Engineer: The surface in question is a helix and the neighbouring strand edge on acetolactate synthase from Marinobacter, or possibly one domain of it. A 91-residue minibinder covers it, mainly with its second helix and third strand.

The target sequence is: MTTSTENAKTHTLTCRMAAEAAAIERLCQVTRIRGFRIEQMQVQTDAGELEISMTLSGERSIDMLRSQIEKLHTVLSLQPEAMPSPGTAADMRQTA

The starting binder is: GPTLSIDVLLPAEDEGKIVELRIKPDEGSRLAADAEREFKRRRAAFPPNIERDRSLFQELGAKFINLRFEDETIDGRPYRRAEILVTFPPQ

Backbone model:
Amino acid sequence: MTTSTENAKTHTLTCRMAAEAAAIERLCQVTRIRGFRIEQMQVQTDAGELEISMTLSGERSIDMLRSQIEKLHTVLSLQPEAMPSPGTAADMRQTA
Amino acid sequence: GPTLSIDVLLPAEDEGKIVELRIKPDEGSRLAADAEREFKRRRAAFPPNIERDRSLFQELGAKFINLRFEDETIDGRPYRRAEILVTFPPQ
């Protein structure tokens, strides 16, 4: 069996959700079923909504996962995939 | 605001089975102590479900939930350590 985590890409996903009782659990379930591991997750509540940021690892298409997340009834918006964080933007200009 | 810190060790092949659990509420915070008590009470209902536990803290009024997983090997067997920090609004 190969260790896919060593070759897996890391992604960041940020979305806003309605603050329903099972919203976070469902988001995590969908993410896991689509073949991604959650490495980090932050949830902030604001005005009855959740802002959720996840760091994921996996070899499958992140775009396919994003499509599935957007279909969840509790998901109000999903941010576009950003280039690497602002702290590394200068590095990416040279190494691409 | 006051915090509740949770450290959970899970087998990599079955994240529903908690092997170790440490819970540390901020001393003197009724909100953190109440959250610890409710977390423990709900965990007594089998099976444990770490994903459901995250929803519980949101239901209890948490302002922030930060979760981080790290891989850990113990006696040649793979585990995942989950570190959860729950921050509540000021009382």

Analyst: All structures and binding outcomes here are computational estimates, and none has been measured. Each variant is built on and compared with the template, meaning the best design so far. Residues belong to the binder unless I assign them to the target.

Engineer: Take E59D with R68G. Glu59, in the second helix, grazes target Ala21, and Arg68, in the third strand, brushes target Glu39 and Gln40. Is the pair favourable for binding?

Analyst: No, it is predicted to be highly unfavourable, and no reliable bound arrangement emerges. Aspartate suits helices less than glutamate does, and glycine can loosen a strand, so either could be responsible.

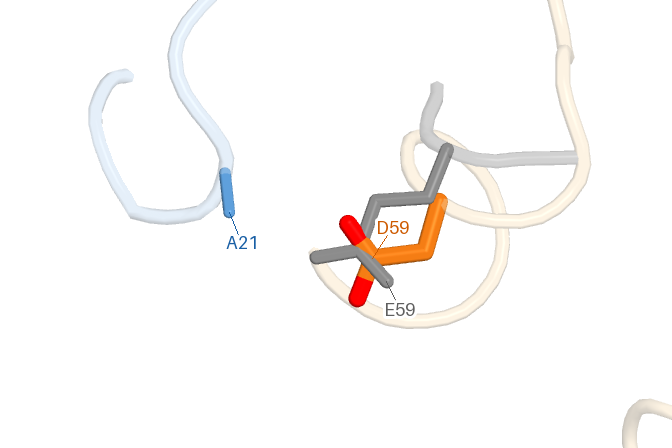
E59D near target Ala21, with the variant laid onto the template's pose, the old side chain gray, the new one orange and the target blue. In every panel, a dashed line is a polar contact in that particular model; only those that persist from model to model count as bonds in the text.

Engineer: Glu51, in the second helix, rests against target Glu25 and Cys28 and forms a salt bridge with target Arg32. Asn66, in the third strand, meets target Gln42. How does E51P with N66R fare?

Analyst: It fares worse in the predictions. Arg66 still meets target Gln42 and Phe69 gains contact with target Ile38, but Pro51 has no lasting partner. The lost salt bridge is a plausible cost, though the substitutions aren't separated.

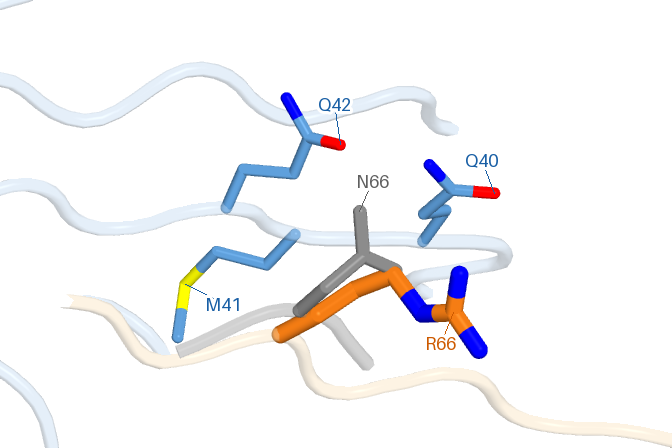
N66R beside target Gln40, Met41 and Gln42.

Engineer: Arg52, in the second helix, skims target Glu25. Arg80, in the fourth strand, sits near the like-charged target Arg37, hydrogen-bonds to the backbone of target Ile38 and pairs with target Glu39. Does R52D with R80P improve binding, or is it a liability?

Analyst: It's a severe predicted liability, leaving no credible complex. Asp52 would bring a negative charge toward target Glu25, while proline removes a salt bridge and may distort the fourth strand. Both could contribute.

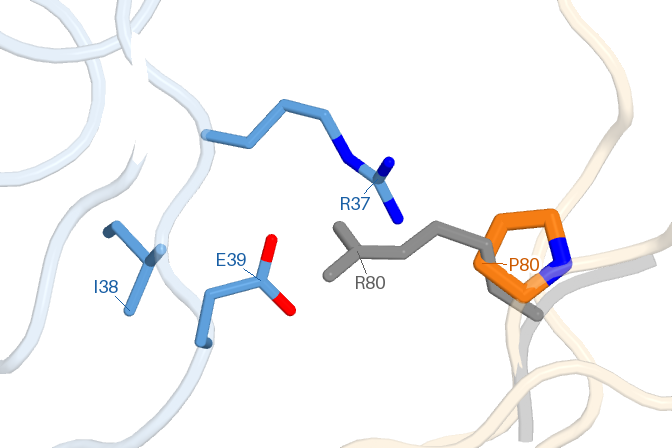
R80P, overlaid on the template's pose, with target Arg37, Ile38 and Glu39.

Engineer: Glu15 is in a loop with no stable target contact, and Phe64, in the third strand, lies against target Gln44. Does the binder bind better with E15P and F64S?

Analyst: Yes, it is predicted to bind far better, and this becomes the template. Pro15 makes no consistent contact, and Ser64 only brushes target Val43 and Gln44, so the contacts don't explain the gain. Proline may stiffen the loop, or losing the bulky ring may let the strand settle.

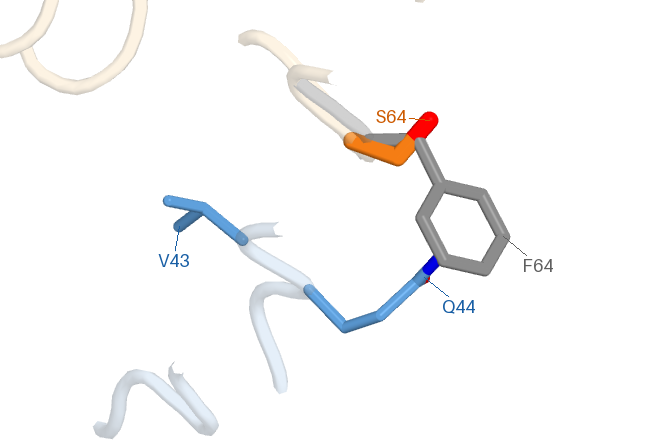
F64S next to target Val43 and Gln44.

Engineer: Glu36, in the first helix, has no regular partner on the target. What does E36A do to the interaction?

Analyst: It loosens the modelled interaction. Ala36 has no partner either. Elsewhere, Ser64 settles against target Gln44 and Phe69 against target Glu39, while Ser55 loses its hydrogen bond to the backbone of target Glu25. These mixed shifts give no clear cause, and the effect is presumably indirect.

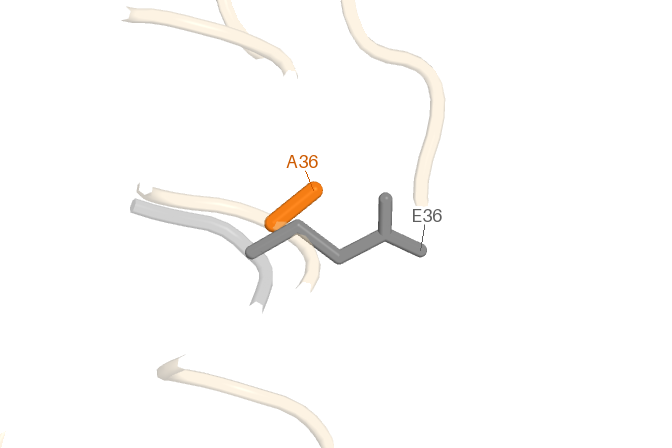
E36A, with no target residue close enough to draw.

Engineer: In this template, Glu59 sits against target Ala21. After E59N, does the binder attach better than before?

Analyst: No, it is expected to attach far less well. Asn59 hardly reaches target Ala21. Gln58 gains a hydrogen bond to the backbone of target Glu20, but Arg54 loses target Ile24, and target Glu25 loses both its contact with Glu51 and its hydrogen bond from Ser55. Both replacements at position 59 are shorter and less helix-friendly than glutamate, which may unsettle this helix.

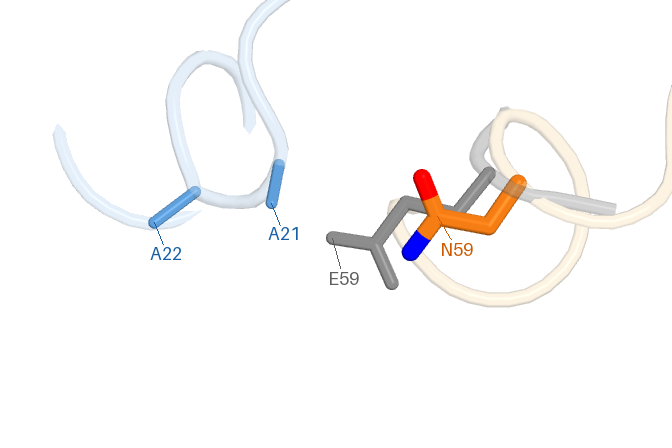
E59N near target Ala21 and Ala22.

Engineer: Arg52 now leans on target Glu25. Ile65, in the third strand, pairs backbone to backbone with target Val43 and nestles against it. Is R52K with I65K a favourable change?

Analyst: No, it is computed to be very unfavourable, with no dependable placement on the target. R52K keeps its charge, whereas I65K puts a charge where a branched, strand-friendly side chain meets a nonpolar partner. That makes Lys65 the likelier cause, though it isn't isolated.

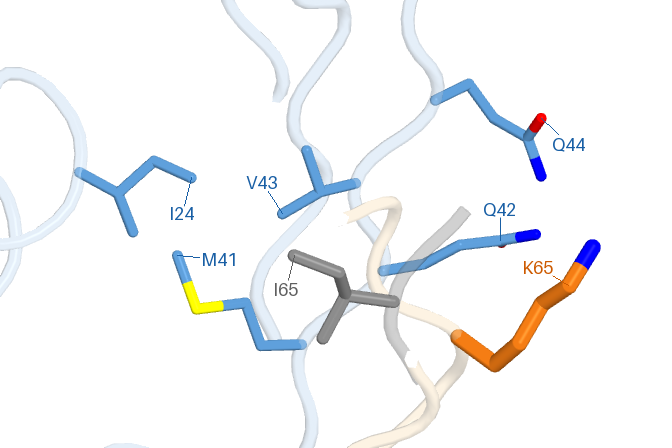
I65K, overlaid on the template's pose, with target Ile24, Met41 and Val43 among its neighbours.

Engineer: Arg80 lies against target Arg37 despite their like charges, and keeps its salt bridge to target Glu39. How does R80D alone fare?

Analyst: It fares far worse by prediction, and no convincing complex forms. Aspartate might seem a match for target Arg37, but it is short and could repel target Glu39. Arginine's reach and positive charge probably matter, which also fits the Pro80 variant.

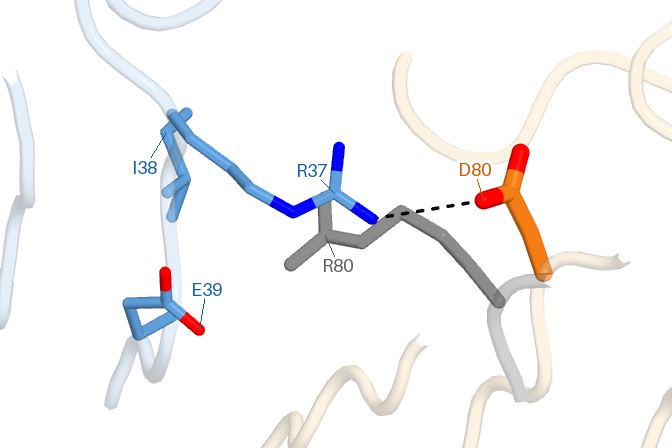
R80D with target Arg37, Ile38 and Glu39.

Engineer: Asn66 now only grazes target Met41 and Gln42. Is N66H an improvement or a liability?

Analyst: It's a predicted liability, even though His66 lies against target Gln40 and hydrogen-bonds to it. The contacts don't account for that. Both histidine and the earlier arginine are larger than asparagine, so bulk may be unwelcome here.

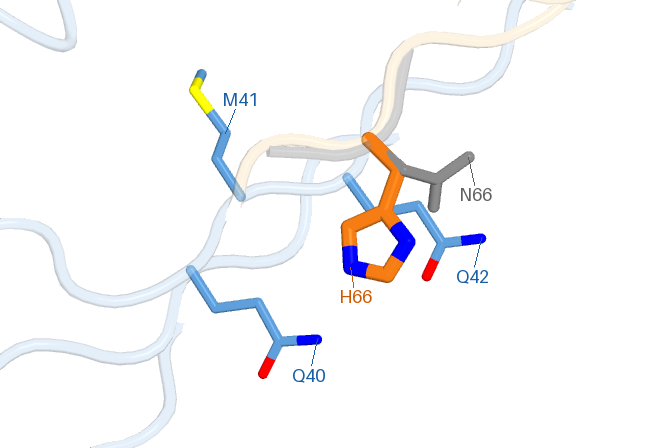
N66H beside target Gln40, Met41 and Gln42.

Engineer: Arg54, in the second helix, covers target Ile24 and Met41. Does the binder bind better with R54P?

Analyst: Yes, predicted binding is better, and R54P joins the template. Pro54 keeps the contact with target Met41, Arg52 gains a salt bridge to target Glu25, and Phe69 settles against target Glu39. Glu51's contact and Ser55's hydrogen bond with target Glu25 drop out. Proline often disrupts helices, but a compact, uncharged ring may suit this nonpolar patch better than arginine.

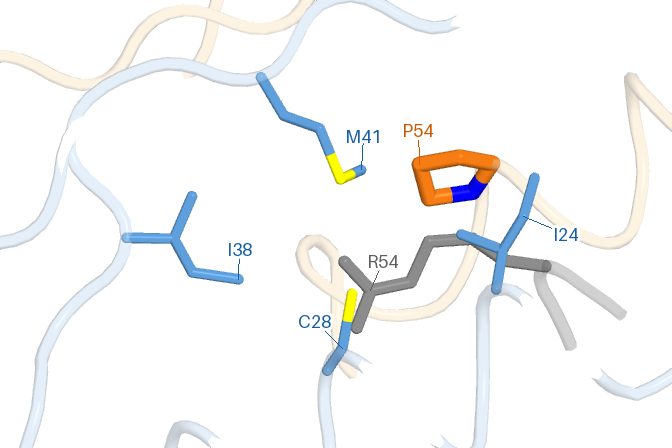
R54P among target Ile24, Cys28, Ile38 and Met41.

Engineer: Gln58, a turn further along, touches target Ile24 and Leu50 and hydrogen-bonds to the backbone of target Ala19. Say what Q58N does to the interaction.

Analyst: Nothing notable; the modelled interaction holds, and the template keeps Gln58. The shorter Asn58 loses the hydrogen bond but retains both nonpolar neighbours, suggesting that the bond is dispensable.

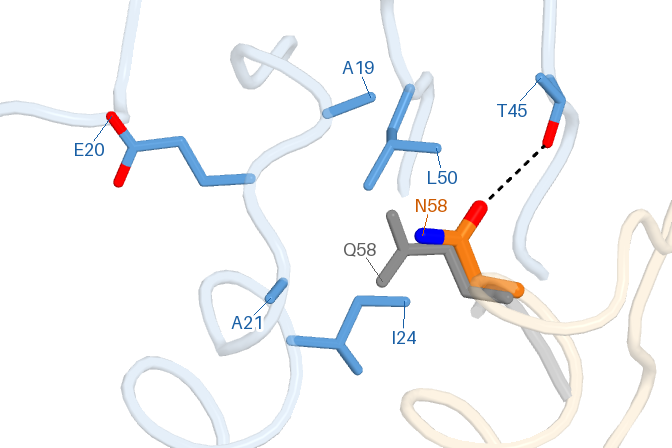
Q58N with nearby target residues, including Ala19, Ile24 and Leu50.

Engineer: In the third strand, Ile65 and Phe69 lie against target Val43 and Glu39 respectively, each with backbone pairing. After I65R and F69D, does the binder attach better?

Analyst: No, it is predicted to attach far less well, with no trustworthy bound position. Position 65 again takes a charge beside a nonpolar partner, and Asp69 would face the like-charged target Glu39. Either could upset the strand pairing.

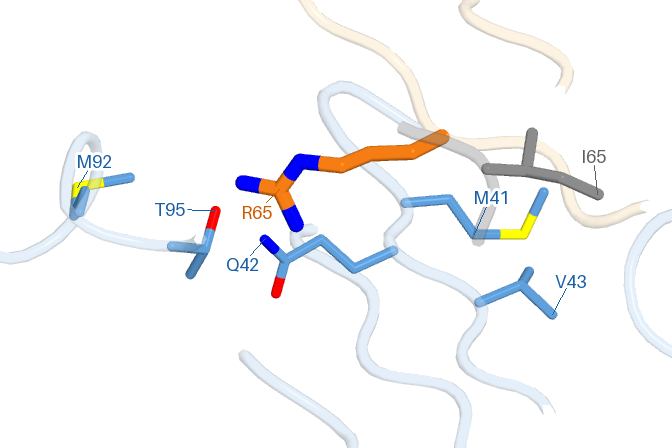
I65R, overlaid on the template's pose, with target residues including Met41, Gln42 and Val43.

Engineer: Ser55, in the second helix, touches target Glu25, and Phe69 still pairs with target Glu39. Is S55Y with F69R favourable?

Analyst: No, the prediction is unfavourable. Tyr55 meets target Ala21 instead. Arg69 keeps the backbone bond but brings positive charge near target Arg37. Leu67 loses its side-chain contact with target Met41, and Arg80 loses its bonds to target Ile38 and Glu39. Crowding by tyrosine or repulsion from arginine could be shifting the interface.

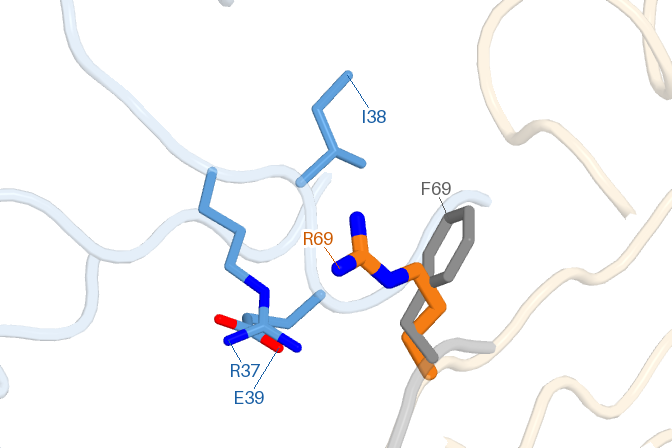
F69R beside target Arg37, Ile38 and Glu39.

Engineer: In the current template, Asn66 hydrogen-bonds to target Gln42. How does N66T fare?

Analyst: It fares about equally in the predictions, so Asn66 stays. Thr66 only skims target Met41 and Gln42, while Glu51 gains contact with target Gln29 and Glu59 loses target Ala21. A small polar residue seems sufficient at position 66, even without the hydrogen bond.

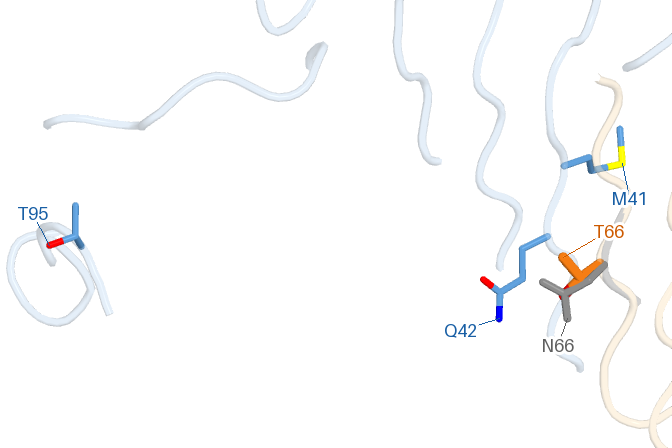
N66T with target Met41, Gln42 and Thr95.

Engineer: Phe57, in the second helix, makes no sustained contact with the target. Does F57L improve binding, or is it a liability?

Analyst: It improves predicted binding and is carried forward. Leu57 doesn't engage the target either, but Pro15 and Glu51 now rest against target Arg32, and Ser55 hydrogen-bonds to the backbone of target Ile24. The smaller side chain may adjust the binder's own packing so that other residues sit better.

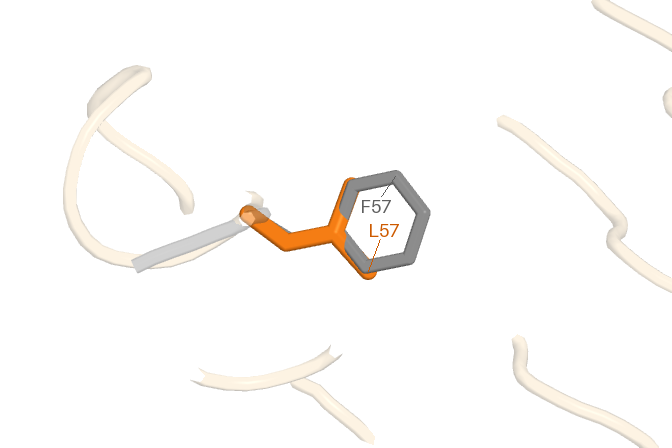
F57L, with no target residue near enough to show.

Engineer: Glu13, in a loop, lies along target Arg37 and forms a salt bridge with it. Does the binder bind better with E13A?

Analyst: No, predicted binding is about the same, and Glu13 stays. Ala13 gives up the contact at no evident cost, perhaps because Asp71 also pairs with target Arg37.

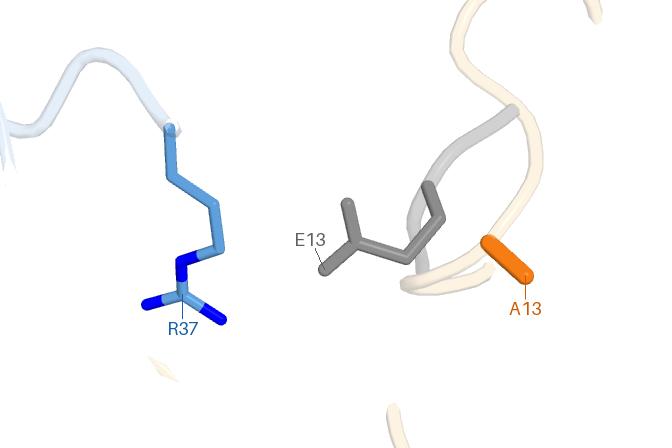
E13A near target Arg37.

Engineer: Ala62, in the loop before the third strand, hydrogen-bonds through its backbone to target Thr45. Arg68 lightly touches target Glu39 and Gln40. What does A62S with R68Y do to the interaction?

Analyst: Nothing notable; the computed interaction holds, and neither is kept. Ser62 preserves the backbone bond, and Tyr68 rests on target Gln40. Arginine thus seems unnecessary at position 68, unless the two substitutions offset each other.

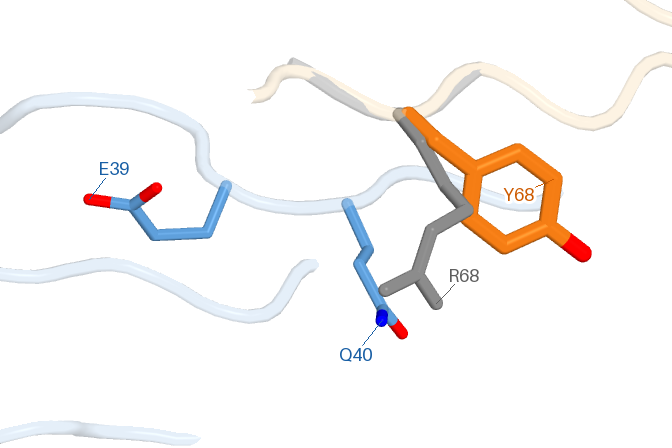
R68Y beside target Glu39 and Gln40.

Engineer: Which design ranks best overall?

Analyst: The one carrying E15P, R54P, F57L and F64S. It is predicted to bind far better than the start, and its interface is modelled with confidence.

Its sequence is: GPTLSIDVLLPAEDPGKIVELRIKPDEGSRLAADAEREFKRRRAAFPPNIERDPSLLQELGAKSINLRFEDETIDGRPYRRAEILVTFPPQ

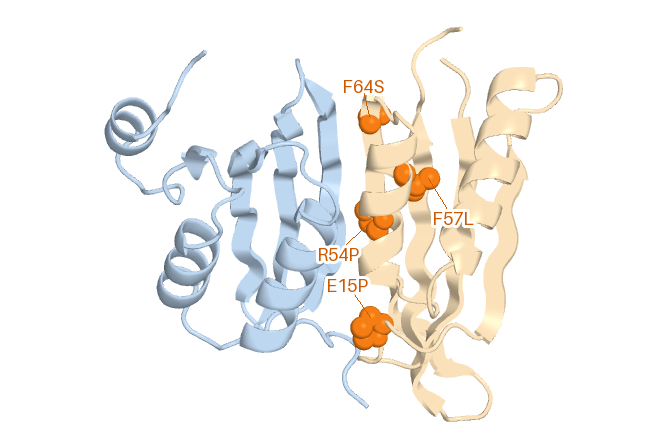
The whole final complex, with the target pale blue, the binder pale orange and the side chains that differ from the start as orange spheres.

Engineer: What does this target want from a binder?

Analyst: The predictions favour a strand that pairs along the target's edge, joining the backbones of Lys63, Ile65, Leu67 and Phe69 to target Thr45, Val43, Met41 and Glu39. Positions 65, 67 and 69 are hydrophobic in the best design, with a small polar residue at 66. At the strand's end, Asp71 meets target Arg37, and nearby a long, positive residue at 80 reaches target Glu39.

Against the target's helix, they favour Glu51 facing target Arg32, Arg52 facing target Glu25, compact residues at 54 and 55, an amide at 58 and glutamate at 59. Leu57 seems to help indirectly, and Pro15 and Ser64 are supported only as a pair.

They argue against aspartate at 80, shortening Glu59, bulk at 66 and alanine at 36. Charges at 65 or 69 and proline at 51 or 80 also look risky, though that evidence comes only from paired substitutions.